Designing a nanobody against a bacterial DUF86 protein

The site on this bacterial DUF86 domain-containing protein posed a problem of mixed chemistry. Its largely helical surface placed leucine, methionine and tyrosine beside glutamate and arginine, so a binder had to cover nonpolar groups while leaving charged ones either paired or in water.

Target sequence: MSKDLLYLTSIGEALERITLYTMEGRAAFLASTLLQDGVIRNLIVIGEAVKNLSADLRESETTTPWKSIAGMRDVLIHDYLRVNLEQVWETVARDLPPLGLTVRSLIERQRND

Starting nanobody: QVQLVESGGGLVQPGGSLRLSCAASGFTFSDSLMTWVRQAPGKGPEWIAVIASSGFTRRTDSTKGRFTISRDNAKNTLYLQMTSLKPEDTALYYCAKIDFLGGPDAIAYRGPGTQVTVSS

This is the structural model for those sequences.
Amino acid sequence: MSKDLLYLTSIGEALERITLYTMEGRAAFLASTLLQDGVIRNLIVIGEAVKNLSADLRESETTTPWKSIAGMRDVLIHDYLRVNLEQVWETVARDLPPLGLTVRSLIERQRND
Amino acid sequence: QVQLVESGGGLVQPGGSLRLSCAASGFTFSDSLMTWVRQAPGKGPEWIAVIASSGFTRRTDSTKGRFTISRDNAKNTLYLQMTSLKPEDTALYYCAKIDFLGGPDAIAYRGPGTQVTVSS
């Protein structure tokens, strides 16, 4: 298994957990520190895994904001007291679905190589 | 292409148990996020439980822990074990495949459902 396939798989698993934690919607998320913590932890996992993807793979998917995704981890770790939960929700609802589709596509390509 | 076929529903007395099955084909089941949803007469759809490809699960609080989702990847089959059934559990139960989307309409494909009727 390539290193890229390992990290892509980790991103996919984290995205699944975020989906599980957000299925009840925005109001449930904002009302539950348990769901919030679960989502934030998995966003950190995603950012870390993206940092470890090869440059070649990242360059092959130029429409994906890899730097922004990796930088998300740094904000969540180093500035967590200023974490805006409504912005976390916006990230989940708006930005993660396109990443999920891209990651699924890349996993399929890595398996077929 | 993607097919989901539910079975195991029927008429059951209050307090009874049922195990629903969902046979899946046309996709890589072991990689998929799967869920059970129910729709009671006159109500909107209600998700019951969800299971990740890793086997990690979440379930709705509304069933008070009486329903357990599981999967058998070797058989491409999703299960819902229902216990202590109550009349308010009467509904059409269907399985669904979810994409990695955080939006409110994450269900990509669903089956036709199996009827569960809890009555004396």

All structures and outcomes below were computed, and none was tested experimentally. Residues are numbered sequentially along each chain, not by an antibody scheme. Each mutant was compared with the parent sequence, meaning the best design up to that point.

1. V50Y, in CDR2, ranked worse and was dropped. Val50 had rested against the target's Leu20 and Met23, whereas the mutant could not be placed reliably. A tyrosine ring may have been too large for that nonpolar space.

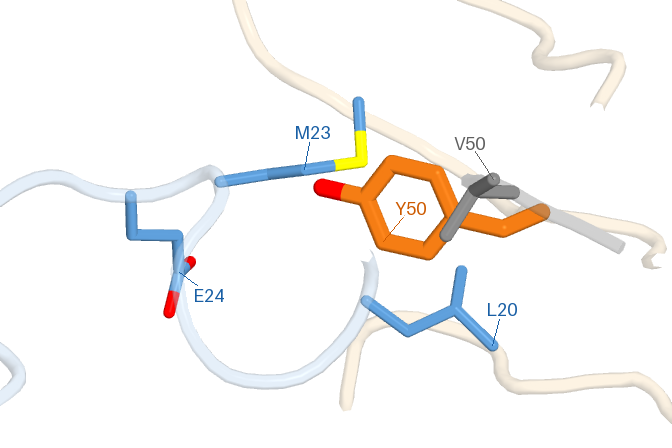
V50Y is shown with the old side chain in gray, the new one in orange, and target Leu20, Met23 and Glu24 in blue. Dashes in these pictures mark polar contacts in a single prediction; the discussion ignores those that don't recur across predictions.

2. G102V, in CDR3, left computed binding about level and was not kept. Glycine had only grazed target Thr22, Val92 and Pro97. Valine packed against target Trp89 and Val92, but this added nonpolar contact brought no clear benefit.

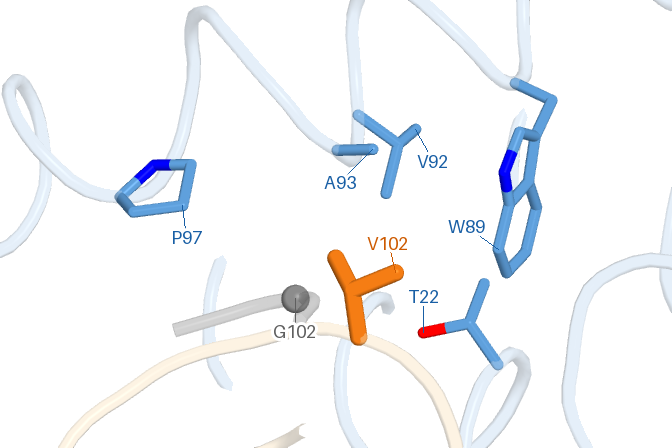
G102V is shown with target Thr22, Trp89, Val92 and Pro97.

3. With R58F, in CDR2, predicted binding was weaker, so arginine stayed. Arg58 had lain against target Leu20 and Tyr21, hydrogen-bonded to the Leu20 backbone and formed a salt bridge with target Glu24. Phenylalanine can make neither polar interaction, which may explain why the mutant had no dependable binding geometry.

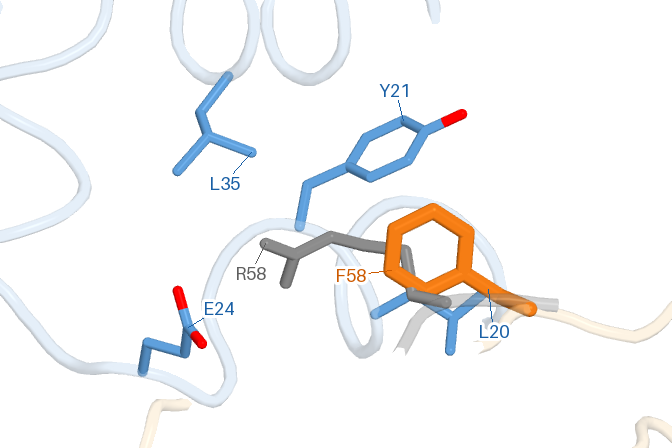
R58F is shown with target Leu20, Tyr21, Glu24 and Leu35.

4. F100L, in CDR3, ranked far better and entered the parent sequence. Like phenylalanine, leucine contacted target Leu15, Glu16 and Gly100. The gains lay elsewhere: binder Leu33 met target Glu16, binder Ser54 met target Glu13, and binder Leu101 made a backbone hydrogen bond to target Thr19. The smaller side chain probably let the surrounding loops settle closer.

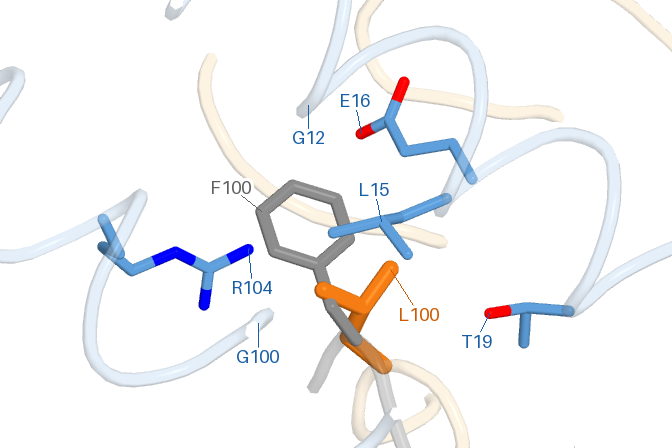
F100L is shown with target Leu15, Glu16, Thr19 and Gly100.

5. Computed binding went down sharply with R58Q, which was discarded. Arginine's contacts with target Leu20, Tyr21 and Glu24 gave way to an uncertain placement. Glutamine can donate hydrogen bonds but is shorter and neutral, suggesting that polarity alone was insufficient.

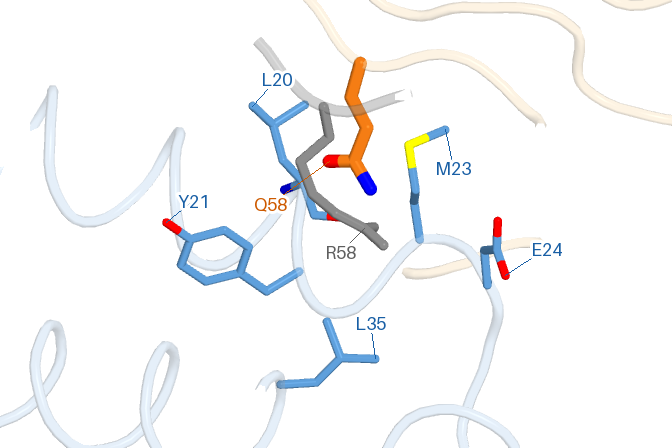
R58Q is shown with target Leu20, Tyr21 and Glu24.

6. D99E, in CDR3, ranked higher and was carried forward. Both acids merely brushed target Thr19, and binder Leu100 lost its contact with target Gly100. The mutation lengthened the side chain without altering its charge, and the contacts did not explain the gain.

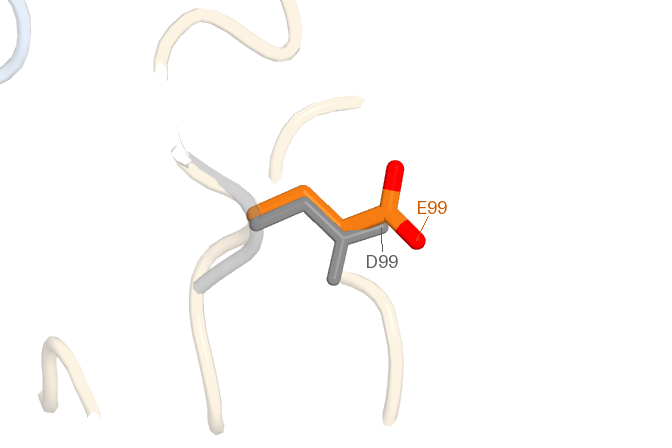
D99E is shown with no target residue near enough to draw.

7. F56L, in CDR2, ranked lower and was set aside. Phenylalanine had covered target Arg17, Leu20 and Tyr21. Leucine missed Tyr21, as did binder Arg58 in this mutant. New packing elsewhere, including binder Ala52 against target Leu20, apparently could not replace the broad aromatic ring.

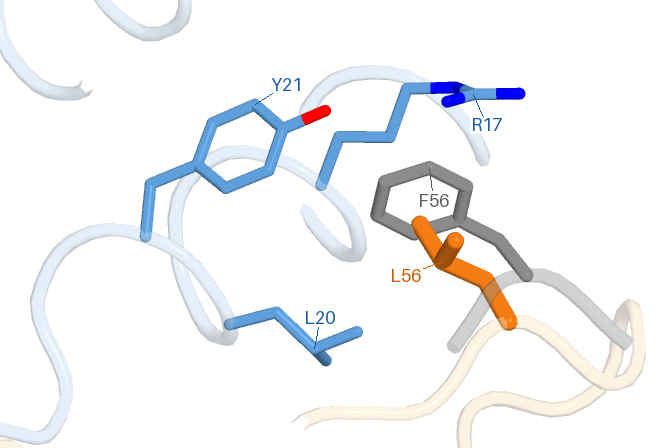
F56L is shown with target Arg17, Leu20 and Tyr21.

8. With A52T, in CDR2, predicted binding was stronger, and the mutation joined F100L and D99E in the parent sequence. Alanine had touched target Glu16, and threonine reached target Leu20 as well. Binder Pro104 gained contact with target Gly25, while binder Leu101 stopped packing against target Thr19. The small branched side chain plausibly filled spare room.

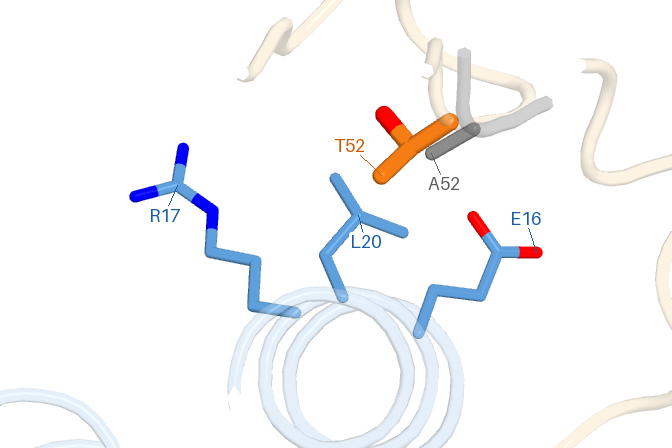
A52T is shown with target Glu16, Arg17 and Leu20.

9. P104G, in CDR3, ranked about the same, so proline remained. Its ring had sat against target Gly25, while glycine only skimmed target Thr22, Met23 and Gly25. Neither that packing nor proline's rigidity seemed to matter much.

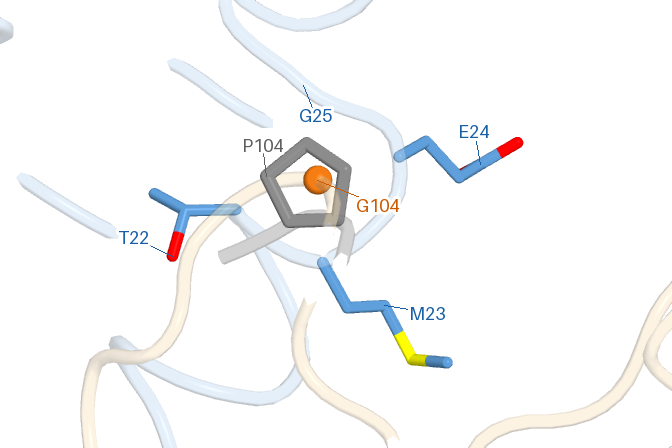
P104G is shown with target Thr22, Met23, Glu24 and Gly25.

10. F56R made predicted binding much weaker and was rejected. Arginine retained phenylalanine's contacts with target Arg17 and Leu20 but, like leucine, lost Tyr21. It also brought a positive charge close to target Arg17, probably adding repulsion to the cost of removing the ring.

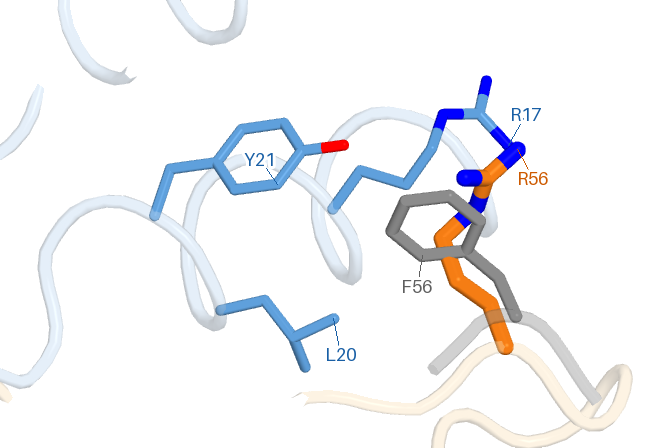
F56R is shown with target Arg17, Leu20 and Tyr21.

11. Computed binding hardly moved with L101G, in CDR3, and the parent sequence stood. Leucine's packing against target Ile18, Leu96 and Pro97 gave way to glancing contacts. Rearrangement may have compensated: binder Gly102 took over the backbone hydrogen bond to target Thr19, and binder Leu100 exchanged target Glu16 for Gly12 and Val103.

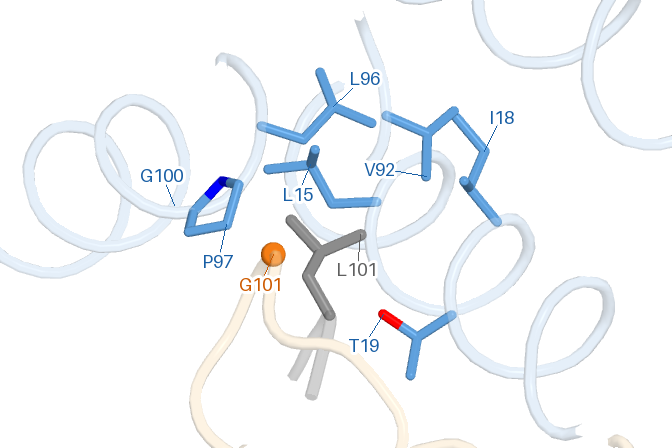
L101G is shown with target Ile18, Thr19, Leu96 and Pro97.

12. L101Y ranked far worse and was dropped. Tyrosine preserved the backbone hydrogen bond to target Thr19 but lost leucine's packing, and binder Leu100 left target Leu15. Target Arg104 gained a salt bridge with binder Glu99 but also lay near the like-charged binder Lys97. Since glycine had been tolerated, the ring's bulk was a likelier cause than the absence of leucine.

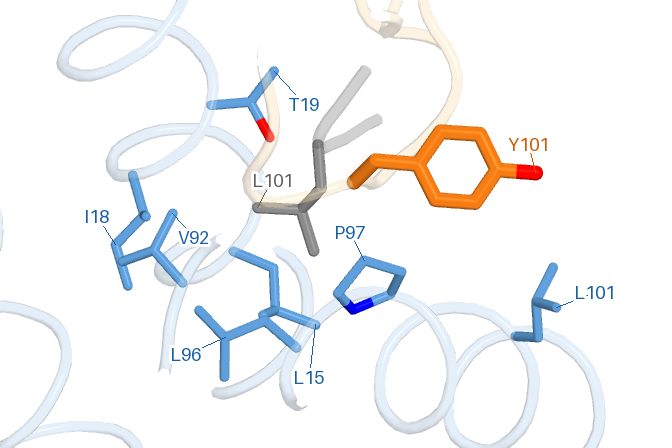
L101Y is shown with target Leu15, Ile18, Thr19, Leu96 and Pro97.

13. With L100H, computed binding went down, and leucine was retained. Leucine had packed against target Leu15 and Glu16, whereas histidine scarcely reached the target's Thr19 and Leu101. The binder's own Leu101 lost its hydrogen bond to target Thr19. Together with the phenylalanine result, this suggested that an aliphatic side chain fitted better than a flat ring.

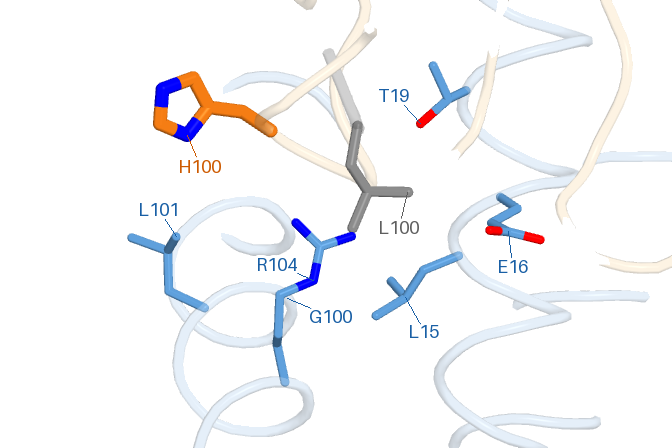
L100H is shown with target Leu15, Glu16, Thr19 and Leu101.

14. T52K ranked far lower and was not adopted. Threonine had fitted against target Glu16 and Leu20, but no trustworthy complex emerged with lysine. Although the nearby glutamate offered an opposite charge, lysine was probably too long for a space that accepted alanine and threonine.

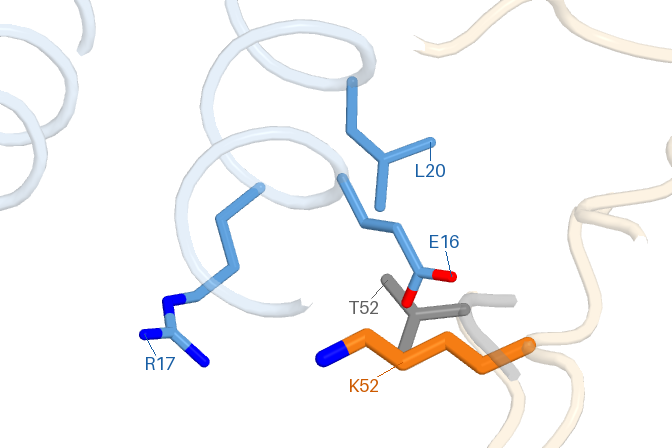
T52K is shown with target Glu16, Arg17 and Leu20.

15. G103E, in CDR3, weakened predicted binding and was discarded. Glycine had lightly touched target Thr22 and Met23, while glutamate found no consistent partner. Binder Leu101 gained packing, but binder Leu33, Arg58 and Pro104 each lost some. The loop may have depended on glycine's flexibility here.

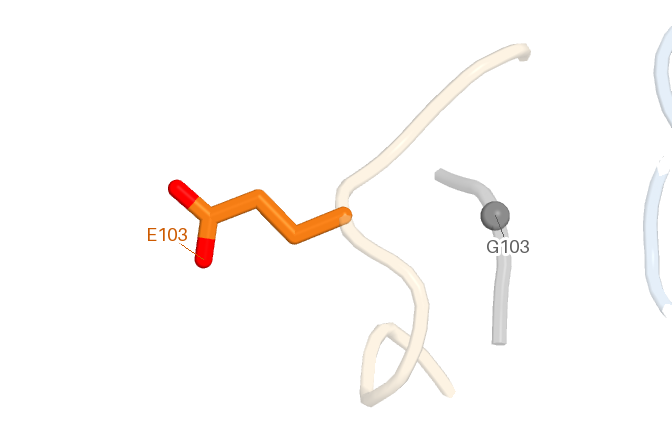
G103E is shown with the old binder laid onto the new pose and no target residue near enough to draw.

16. For L33R, in CDR1, computed binding went down steeply, so leucine stayed. It had lain against target Glu16 and Thr19, and the mutant's position on the target was uncertain. A long, charged side chain was perhaps hard to bury there, even beside an acid.

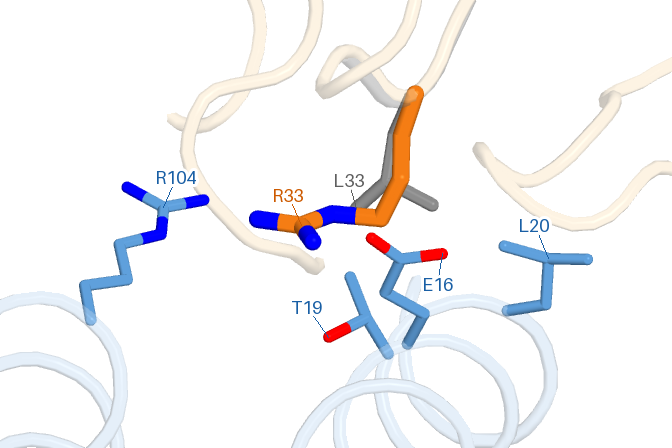
L33R is shown laid onto the parent's pose, with target Glu16, Thr19, Leu20 and Arg104.

17. R58W ranked much worse and was rejected. Tryptophan still covered target Leu20 and Tyr21 and also reached Leu35, but it lacked arginine's hydrogen bond to the Leu20 backbone and salt bridge with target Glu24. As with phenylalanine and glutamine, the result pointed to a need for charge and reach together.

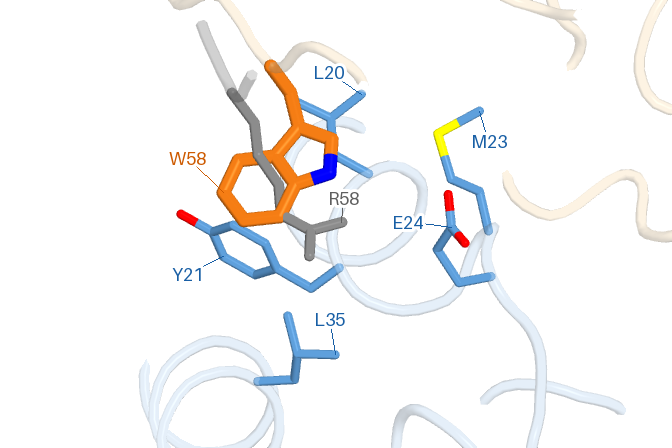
R58W is shown with target Leu20, Tyr21, Glu24 and Leu35.

18. Predicted binding was far weaker with F56Q, and phenylalanine remained. Glutamine contacted target Arg17 and Leu20 but not Tyr21, a loss shared by every replacement here. Leucine had cost less than either polar residue, suggesting that both nonpolar character and the ring's breadth counted.

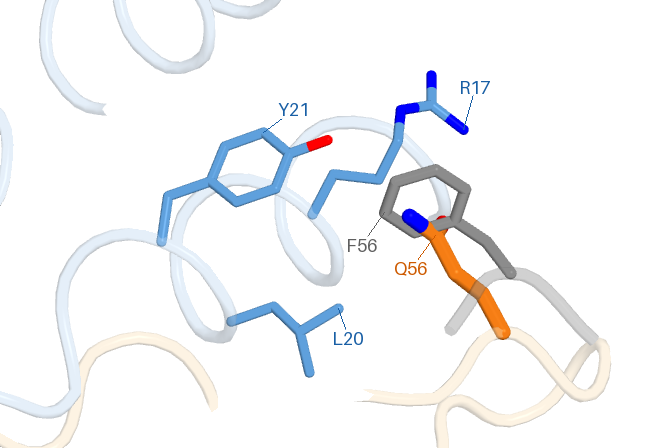
F56Q is shown with target Arg17, Leu20 and Tyr21.

19. D31T, in CDR1, left the ranking essentially unchanged and was not kept. Aspartate had only marginal contact with target Glu16 and Arg111 in this parent sequence. Threonine made a backbone hydrogen bond to target Arg104 without evident gain, so the position appeared peripheral.

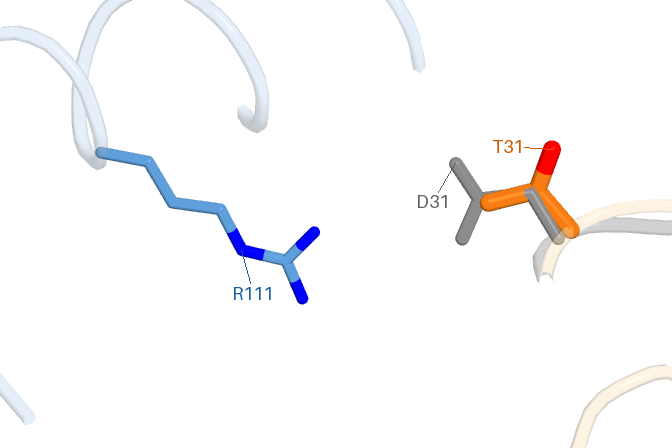
D31T is shown with target Arg111.

The best design was A52T+D99E+F100L, which ranked far better than the starting nanobody and had a confidently predicted interface.

Final sequence: QVQLVESGGGLVQPGGSLRLSCAASGFTFSDSLMTWVRQAPGKGPEWIAVITSSGFTRRTDSTKGRFTISRDNAKNTLYLQMTSLKPEDTALYYCAKIELLGGPDAIAYRGPGTQVTVSS

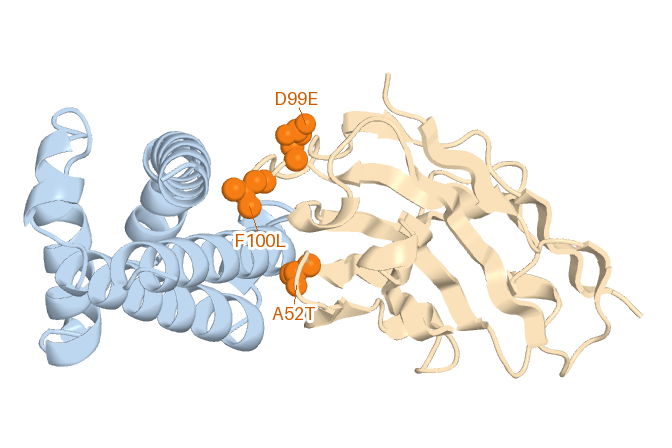
The final complex is shown with the target in pale blue, the binder in pale orange, and side chains that differ from the start as orange spheres.

The predictions favored a binder whose CDR2 fitted closely around the target's Leu20. That meant a compact valine at binder position 50, a small threonine at 52, an aromatic phenylalanine at 56 that reached target Tyr21, and an arginine at 58 that paired with target Glu24. Binder Leu33 supported this patch from CDR1. Binder Ser53 hydrogen-bonded to target Glu16, and framework Trp47 lay against target Met23 and Glu24, though neither was varied.

In CDR3, the predictions preferred leucine at 100 against target Leu15 and Glu16, glycine at 103 and, for unclear reasons, glutamate at 99. The mutations tried at binder positions 31, 102 and 104 made little difference. The choices to avoid were the rings tried at 50, 100 and 101, long positive side chains at 33, 52 and 56, and giving up the polar interactions of Arg58 for more nonpolar surface.